The target is 3-hydroxyacyl-ACP dehydratase from Campylobacterales.

Target sequence: MKLLKDLFTLEEKSDYSYVISLANKSHPVFKAHFLGNEILAGFLQIDIVSLLMCHKITLIKKAKFLEVIRPKDVLKFDITSKDNIKYKVIIYKENKKMSEIIYEI

Starting minibinder sequence: LKVEIEKDEDGKIIIIRVYDDDGNEKSEVEEPREYLESPEPFRFTVENYTVIVDKDKKVTITKN

Predicted structure:
């Protein structure tokens, strides 16, 4: 996944959560999305989850991208599943819910 | 697949819904308004397909 190279640094990992730091605005992802209003697109948030979990996602059942995520944001990914097939992801910035994703493998 | 796009109060796309040929909802994706003005198309996976919605609201469905 060439686009994701150096996009984030994994800061913490526990049983149910990951903390990452996003690259600064000079990263190709943020240059493409776009000068003066750099954001982390929702599909890139999904791609990060796929990398963190080492999952091949077959279905995005639901995704809500509630707040704009920007360069250098520090994000907490809380990931849960009851059946190891369907997964719920909540992404936080400083305890504020930024995104919710429900996916299946 | 059928794709429906709902707009917010300002007329921008905020909800993308994907249905199978029988009318069952497979996916619901909500995107912040600021992303929809991006030159990059929005994309996500629905089973064996990738759904792509560009800035002009053109929907493309490709088989994975």
């Amino acid at each position: 996944m060439k686009l994701l190279k150096d996009l984030f640094t994994l800061e913490e990992k526990s049983d149910y959560s990951y903390v990452i730091s996003l690259a600064n605005k000079s990263h190709p992802v943020f240059k493409a999305h776009f000068l003066g209003n750099e954001i982390l697109a929702g599909f890139l948030q999904i791609d990060i989850v796929s990398l963190l979990m080492c999952h091949k996602i077959t279905l995005i059942k639901k995704a809500k991208f509630l707040e704009v995520i920007r360069p250098k944001d520090v994000l907490k990914f809380d990931i849960t599943s009851k059946d190891n097939i369907k997964y719920k992801v909540i992404i936080y910035k400083e305890n504020k819910k930024m995104s919710e994703i429900i996916y299946e493998i | 697949l059928k794709v429906e796009i709902e707009k917010d109060e300002d007329g921008k796309i905020i909800i993308i819904r994907v249905y199978d040929d029988d009318g069952n909802e497979k996916s619901e994706v909500e995107e912040p308004r600021e992303y929809l003005e991006s030159p990059e198309p929005f994309r996500f996976t629905v089973e064996n397909y990738t759904v792509i919605v560009d800035k002009d609201k053109k929907v493309t469905i490709t088989k994975n």

All structures and binding effects described here are computed, not measured.

The first candidate carries T45→A in binder strand 4, where T45 rests against target T58 and shares a backbone hydrogen bond with target I60. The predicted verdict on T45→A is improved binding. Alanine keeps the backbone bond but, in this model, loses the T58 contact. The threonine side chain appears dispensable, although the contacts do not explain why trimming it helps. This candidate becomes the parent, the best design so far and the basis for further replacements.

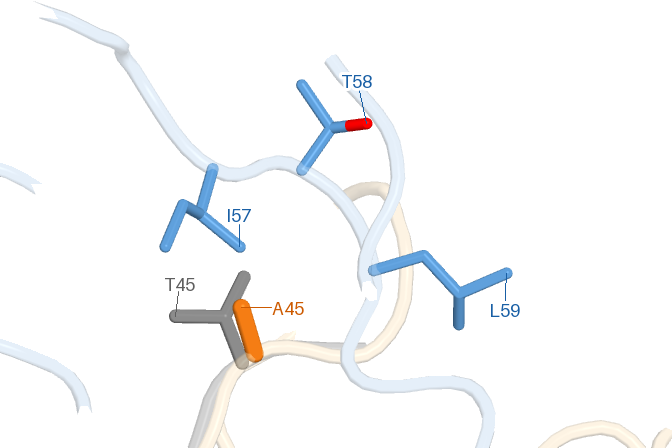
T45→A beside target I57, T58 and L59, with the old side chain in gray, the new one in orange and target residues in blue. Each close-up shows one of several predicted models, with close polar atoms joined by dashes; only those that persist from model to model count as bonds in the text.

P41→L alters a binder loop proline that only grazes target F43. This variant is predicted to bind about as tightly as the parent. Leucine also makes little contact with F43, which probably accounts for the indifference. Elsewhere, binder A45 meets target T58, and binder S38 loses its hydrogen bond to target H33. The parent is kept.

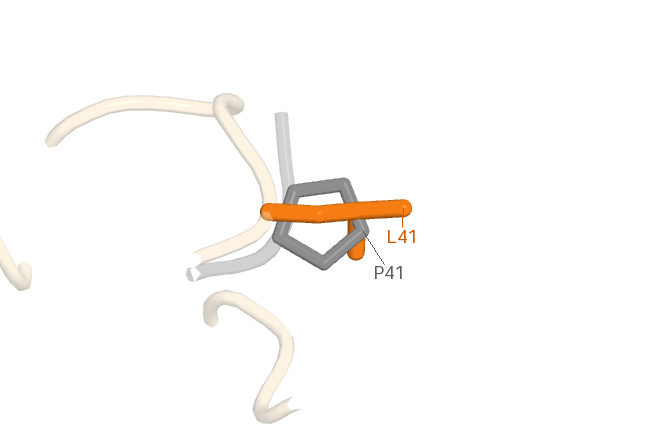
P41→L, with no target residue near enough to be drawn.

E34→H lies in binder helix 1, where the glutamate leans on target V68. The computed call is no difference. Histidine touches the same valine, and binder S38 picks up a contact with target F34. The contact with nonpolar V68 seems not to depend on a negative charge. E34 stays.

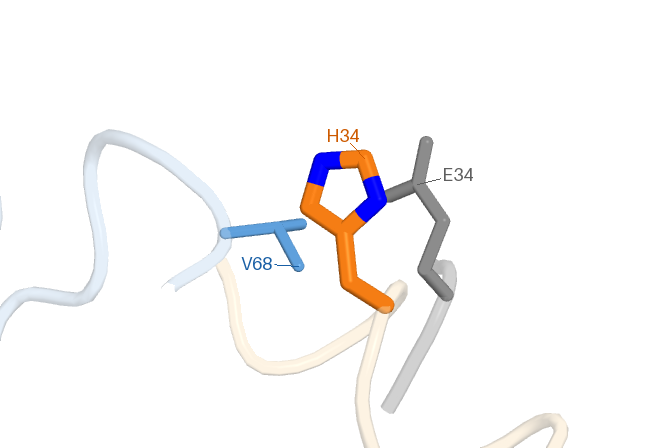
E34→H next to target V68.

F42→P + V46→T changes two residues of binder strand 4. F42 lies against target G42, F43 and F65, and V46 against target L59. Modelling places the pair far below the parent. No reliable bound arrangement emerges, so new contacts cannot be assigned. Proline removes an aromatic ring and a backbone NH and may distort the strand, while threonine brings a hydroxyl to a nonpolar contact. Either or both could be responsible, and neither is kept.

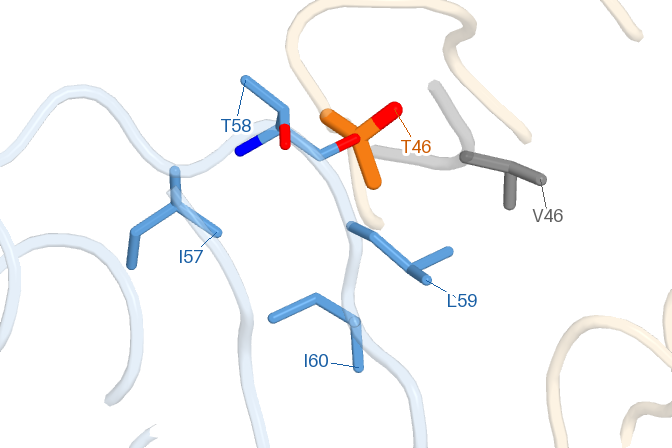
V46→T laid onto the parent's pose, with target I57, T58, L59 and I60.

S38→L + F42→H replaces a binder loop serine that hydrogen-bonds to target H33, together with the phenylalanine that contacts target G42, F43 and F65. In comparison to the parent, this binder shows a gain in predicted affinity. L38 nestles against target H33, I39 and A41, while H42 retains G42 and F43. Binder P39 now touches target A32 and H33, and binder E40 shifts its packing from target H33 to F43. Broader nonpolar contact along the loop plausibly outweighs the lost serine bond, but the two contributions cannot be separated. Both replacements enter the parent.

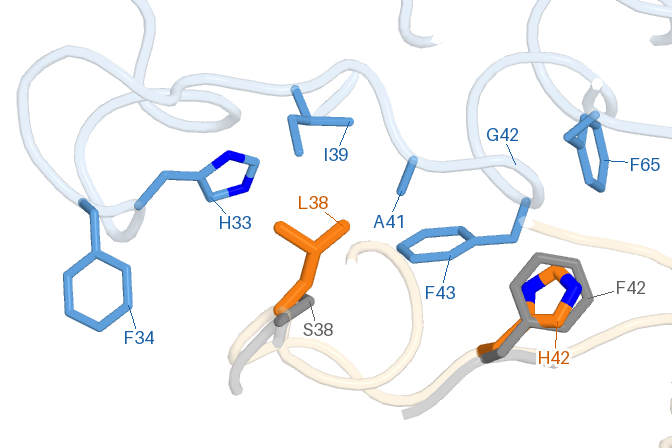
S38→L + F42→H among target H33, F34, I39, A41, G42, F43 and F65.

H42→W exchanges the binder histidine, which sits against target G42 and F43, for a larger ring system. The modelled verdict is greatly reduced binding. Tryptophan keeps both contacts and reaches target F65. Binder Y35 gains a hydrogen bond to the backbone of target L40, while binder E40 loses one to target H33. These contacts do not readily explain so large a loss; the indole may be too bulky for a site that accommodates a single ring. H42 is retained.

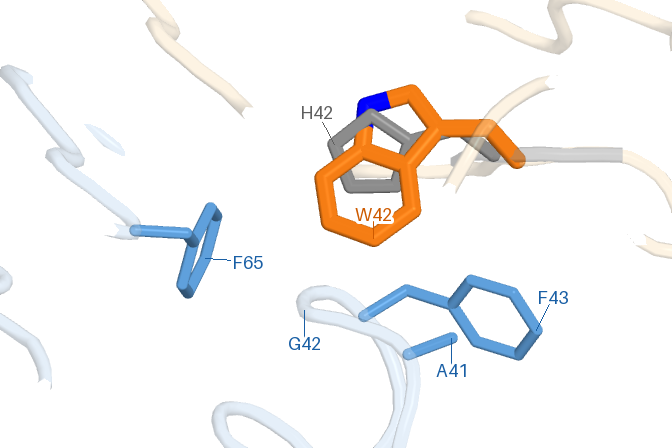
H42→W with target A41, G42, F43 and F65.

A45→L enlarges the strand 4 alanine, which in the current parent touches target T58 and pairs with the backbone of target I60. The variant is expected to bind less tightly than the parent. Leucine preserves the backbone bond but loses T58 and finds no new partner, so its extra hydrophobic surface apparently goes unused. The parent keeps A45.

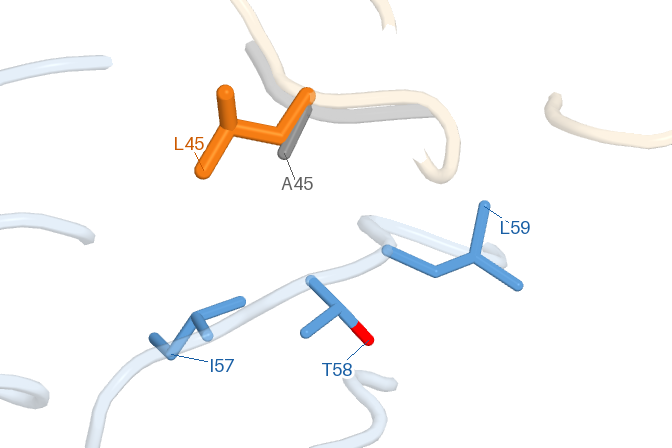
A45→L alongside target I57, T58 and L59.

V46→Q replaces the neighbouring binder valine, which contacts target L59. The predicted call is much worse. The candidate cannot be placed on the target with confidence. A longer, polar side chain probably suits this hydrophobic contact poorly, a reading also consistent with the earlier candidate containing V46→T. Valine is kept.

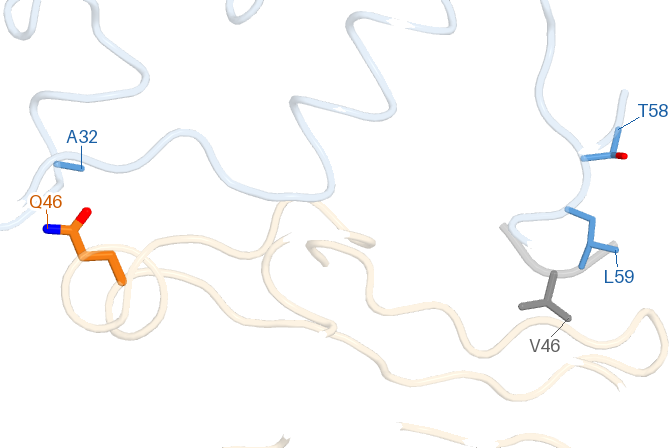
V46→Q superimposed on the parent's pose, with target A32, T58 and L59.

E31→M falls in binder strand 3, where the glutamate lies against target F65. The computation ranks it far above the parent. Methionine contacts the same ring, and binder Y35 gains a hydrogen bond to the backbone of target E67 and a contact with target V68, while binder P39 parts from target H33. A flexible, nonpolar side chain likely fits the phenyl ring better than a carboxylate, which is costly to shield from water, and it may also help Y35 settle. M31 is carried forward.

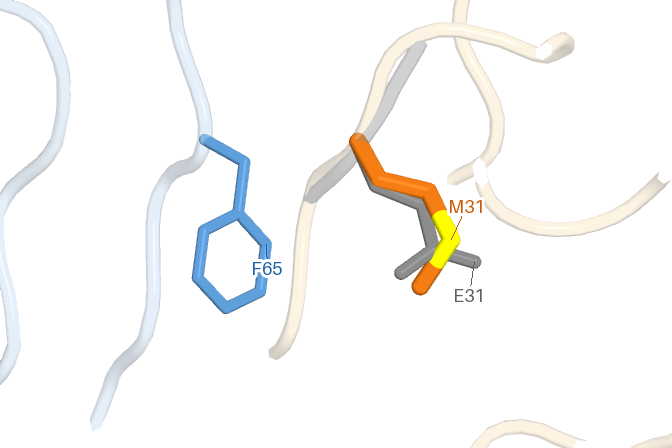
E31→M against target F65.

E40→D shortens a binder loop residue that touches target F43. Relative to the parent, the candidate shows no change in predicted affinity. Aspartate still reaches F43, and binder P39 regains target H33. One methylene group seems to matter little to this contact, and the parent stands.

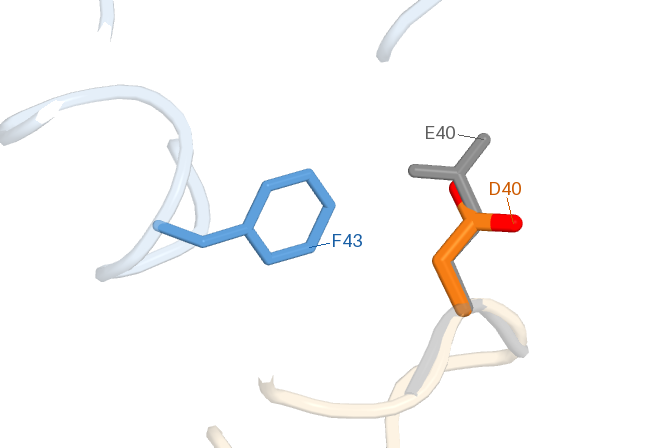
E40→D beside target F43.

E30→Q neutralizes a binder strand 3 residue that forms backbone hydrogen bonds with target A63 and F65 and lies along target K64. The computed verdict is unchanged binding. Glutamine preserves all of these interactions, and binder P39 again touches target H33. Despite the nearby lysine, the negative charge appears to contribute little. The replacement is not adopted.

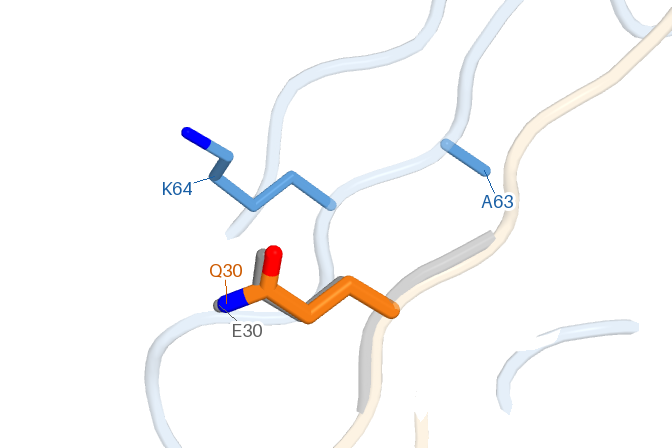
E30→Q with target A63 and K64.

S27→R + V29→A also modifies binder strand 3. S27 hydrogen-bonds to the backbone of target I60, and V29 contacts target A63 and F65. This variant is predicted to bind far less tightly than the parent. Its position on the target is too uncertain for contacts to be read. Arginine may not fit where the small serine reaches the backbone, and alanine would cover less of the nonpolar surface, but the loss cannot be assigned to either alone. Both are discarded.

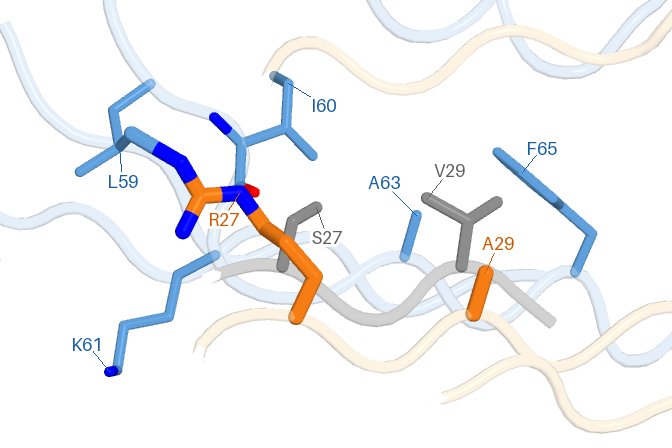
S27→R + V29→A laid onto the parent's pose, with target L59, I60, K61, A63 and F65.

E28→W changes the intervening binder residue, whose backbone pairs with target K61 and A63. The modelled call is no difference. Tryptophan maintains the pairing, and binder Y35 adds a hydrogen bond to the backbone of target I69. Position 28 seems to act through its main chain, which would explain its tolerance of so different a side chain. E28 remains.

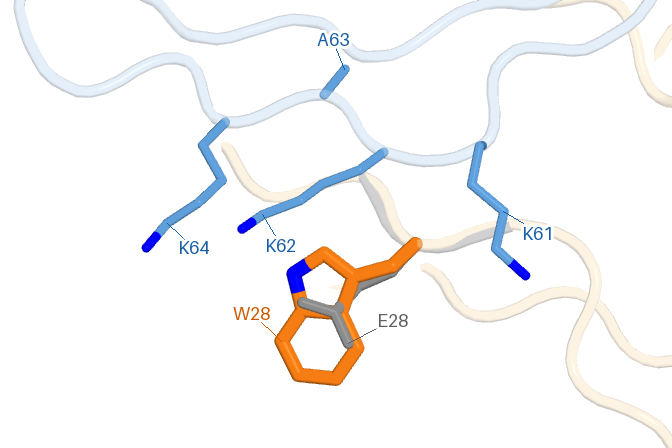
E28→W near target K61, K62, A63 and K64.

P32→L replaces a binder strand 3 proline that rests on target F65. The prediction places it above the parent. L32 forms a backbone hydrogen bond with F65 and contacts target L66 and E67. Binder I13 also meets target L66, while binder Y35 gains a contact with target E67 and a bond to the backbone of I69, giving up target G42. Unlike proline, leucine has a backbone NH to donate, so it probably extends the strand pairing as well as adding nonpolar surface. L32 joins the parent.

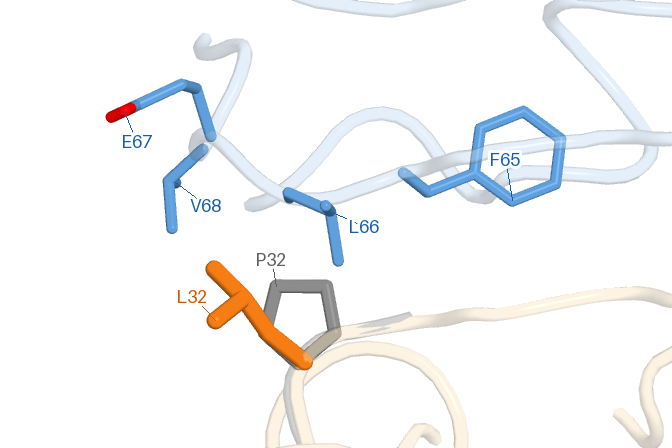
P32→L with target F65, L66, E67 and V68.

A45→K returns to the binder alanine that touches target T58 and bonds to the backbone of target I60. Compared with the parent, the candidate shows no change in computed affinity. Lysine keeps both interactions. Size alone therefore does not explain the preferences here; possibly an unbranched side chain adapts more easily than branched threonine or leucine. A45 is retained.

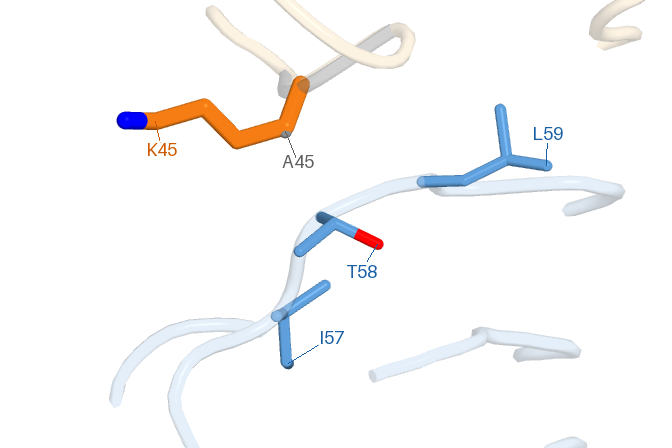
A45→K beside target I57, T58 and L59.

E40→Q removes the charge from the binder loop glutamate next to target F43. The variant is expected to bind about as tightly as the parent. Glutamine holds the same contact, as aspartate did, suggesting that neither charge nor exact length is important here. The parent is unchanged.

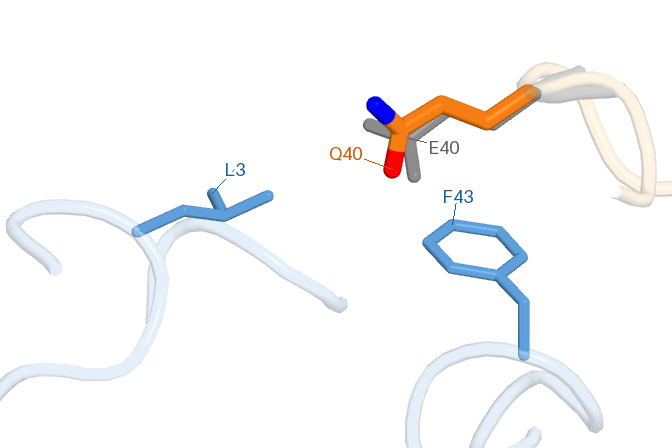
E40→Q with target L3 and F43.

E30→R reverses the charge of the binder residue that pairs with target A63 and F65 and touches target K64. The predicted call is no difference. Arginine keeps the backbone bonds but gives up the K64 contact. Together with E30→Q, this implies that the main chain does most of the work at this position. E30 is kept.

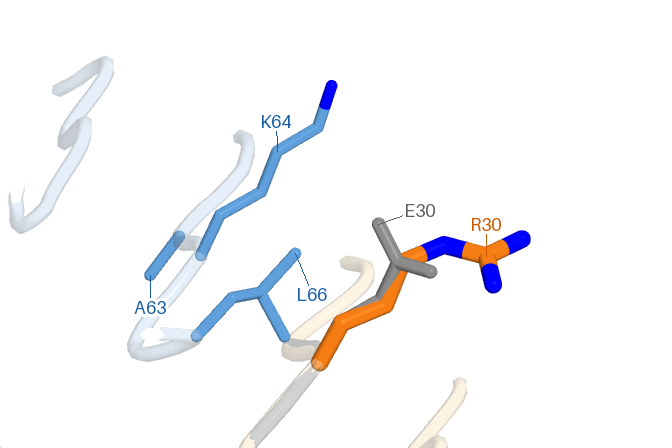
E30→R near target A63, K64 and L66.

The best design overall carries E31→M + P32→L + S38→L + F42→H + T45→A. Its predicted binding is far better than that of the starting design, and its interface is modelled with confidence.

Final sequence: LKVEIEKDEDGKIIIIRVYDDDGNEKSEVEMLREYLELPEPHRFAVENYTVIVDKDKKVTITKN

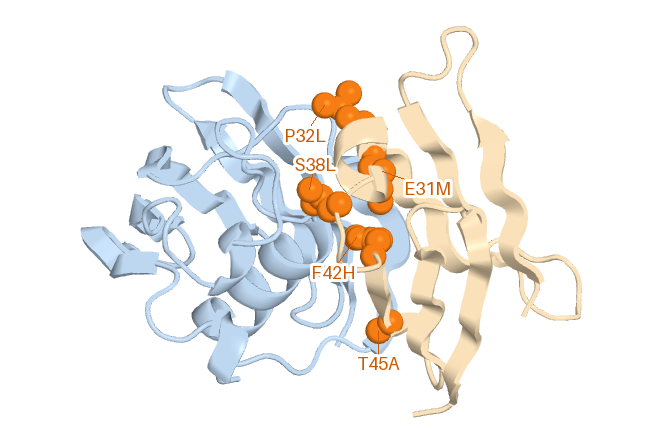
The final complex, with the target in pale blue, the binder in pale orange and side chains that differ from the start as orange spheres.

The predictions favor a binder that pairs its backbone with the target segment from T58 to F65. Binder positions 28, 30 and 32 bond to target K61, A63 and F65, and binder positions 45 and 47 to target I60 and T58. Side-chain identity matters little at 28 and 30 among the residues tried. Position 32 does better with leucine, which offers a backbone NH, than with proline. Position 45 favors alanine over threonine or leucine and tolerates lysine.

Around this pairing, the models favor nonpolar contact. The clearest case is methionine in place of glutamate at binder position 31, against target F65. Binder V29 and F44 cover target A63 and I60, respectively, and binder V46 meets target L59. Binder L38, against target H33, I39 and A41, is favored in combination with H42, against target G42, F43 and, in the final model, F65. Binder Y35 makes extensive contacts, including a hydrogen bond to target Q45, and binder R43 forms a salt bridge with target D47, although neither position was varied.

The replacements tried at binder positions 34, 40 and 41 offer no predicted advantage. The predictions argue most strongly against tryptophan at 42, glutamine at 46, and the pairs F42→P + V46→T and S27→R + V29→A, suggesting that a binder should keep a modest ring at 42, a hydrophobic residue at 46, and the serine and valine combination at 27 and 29.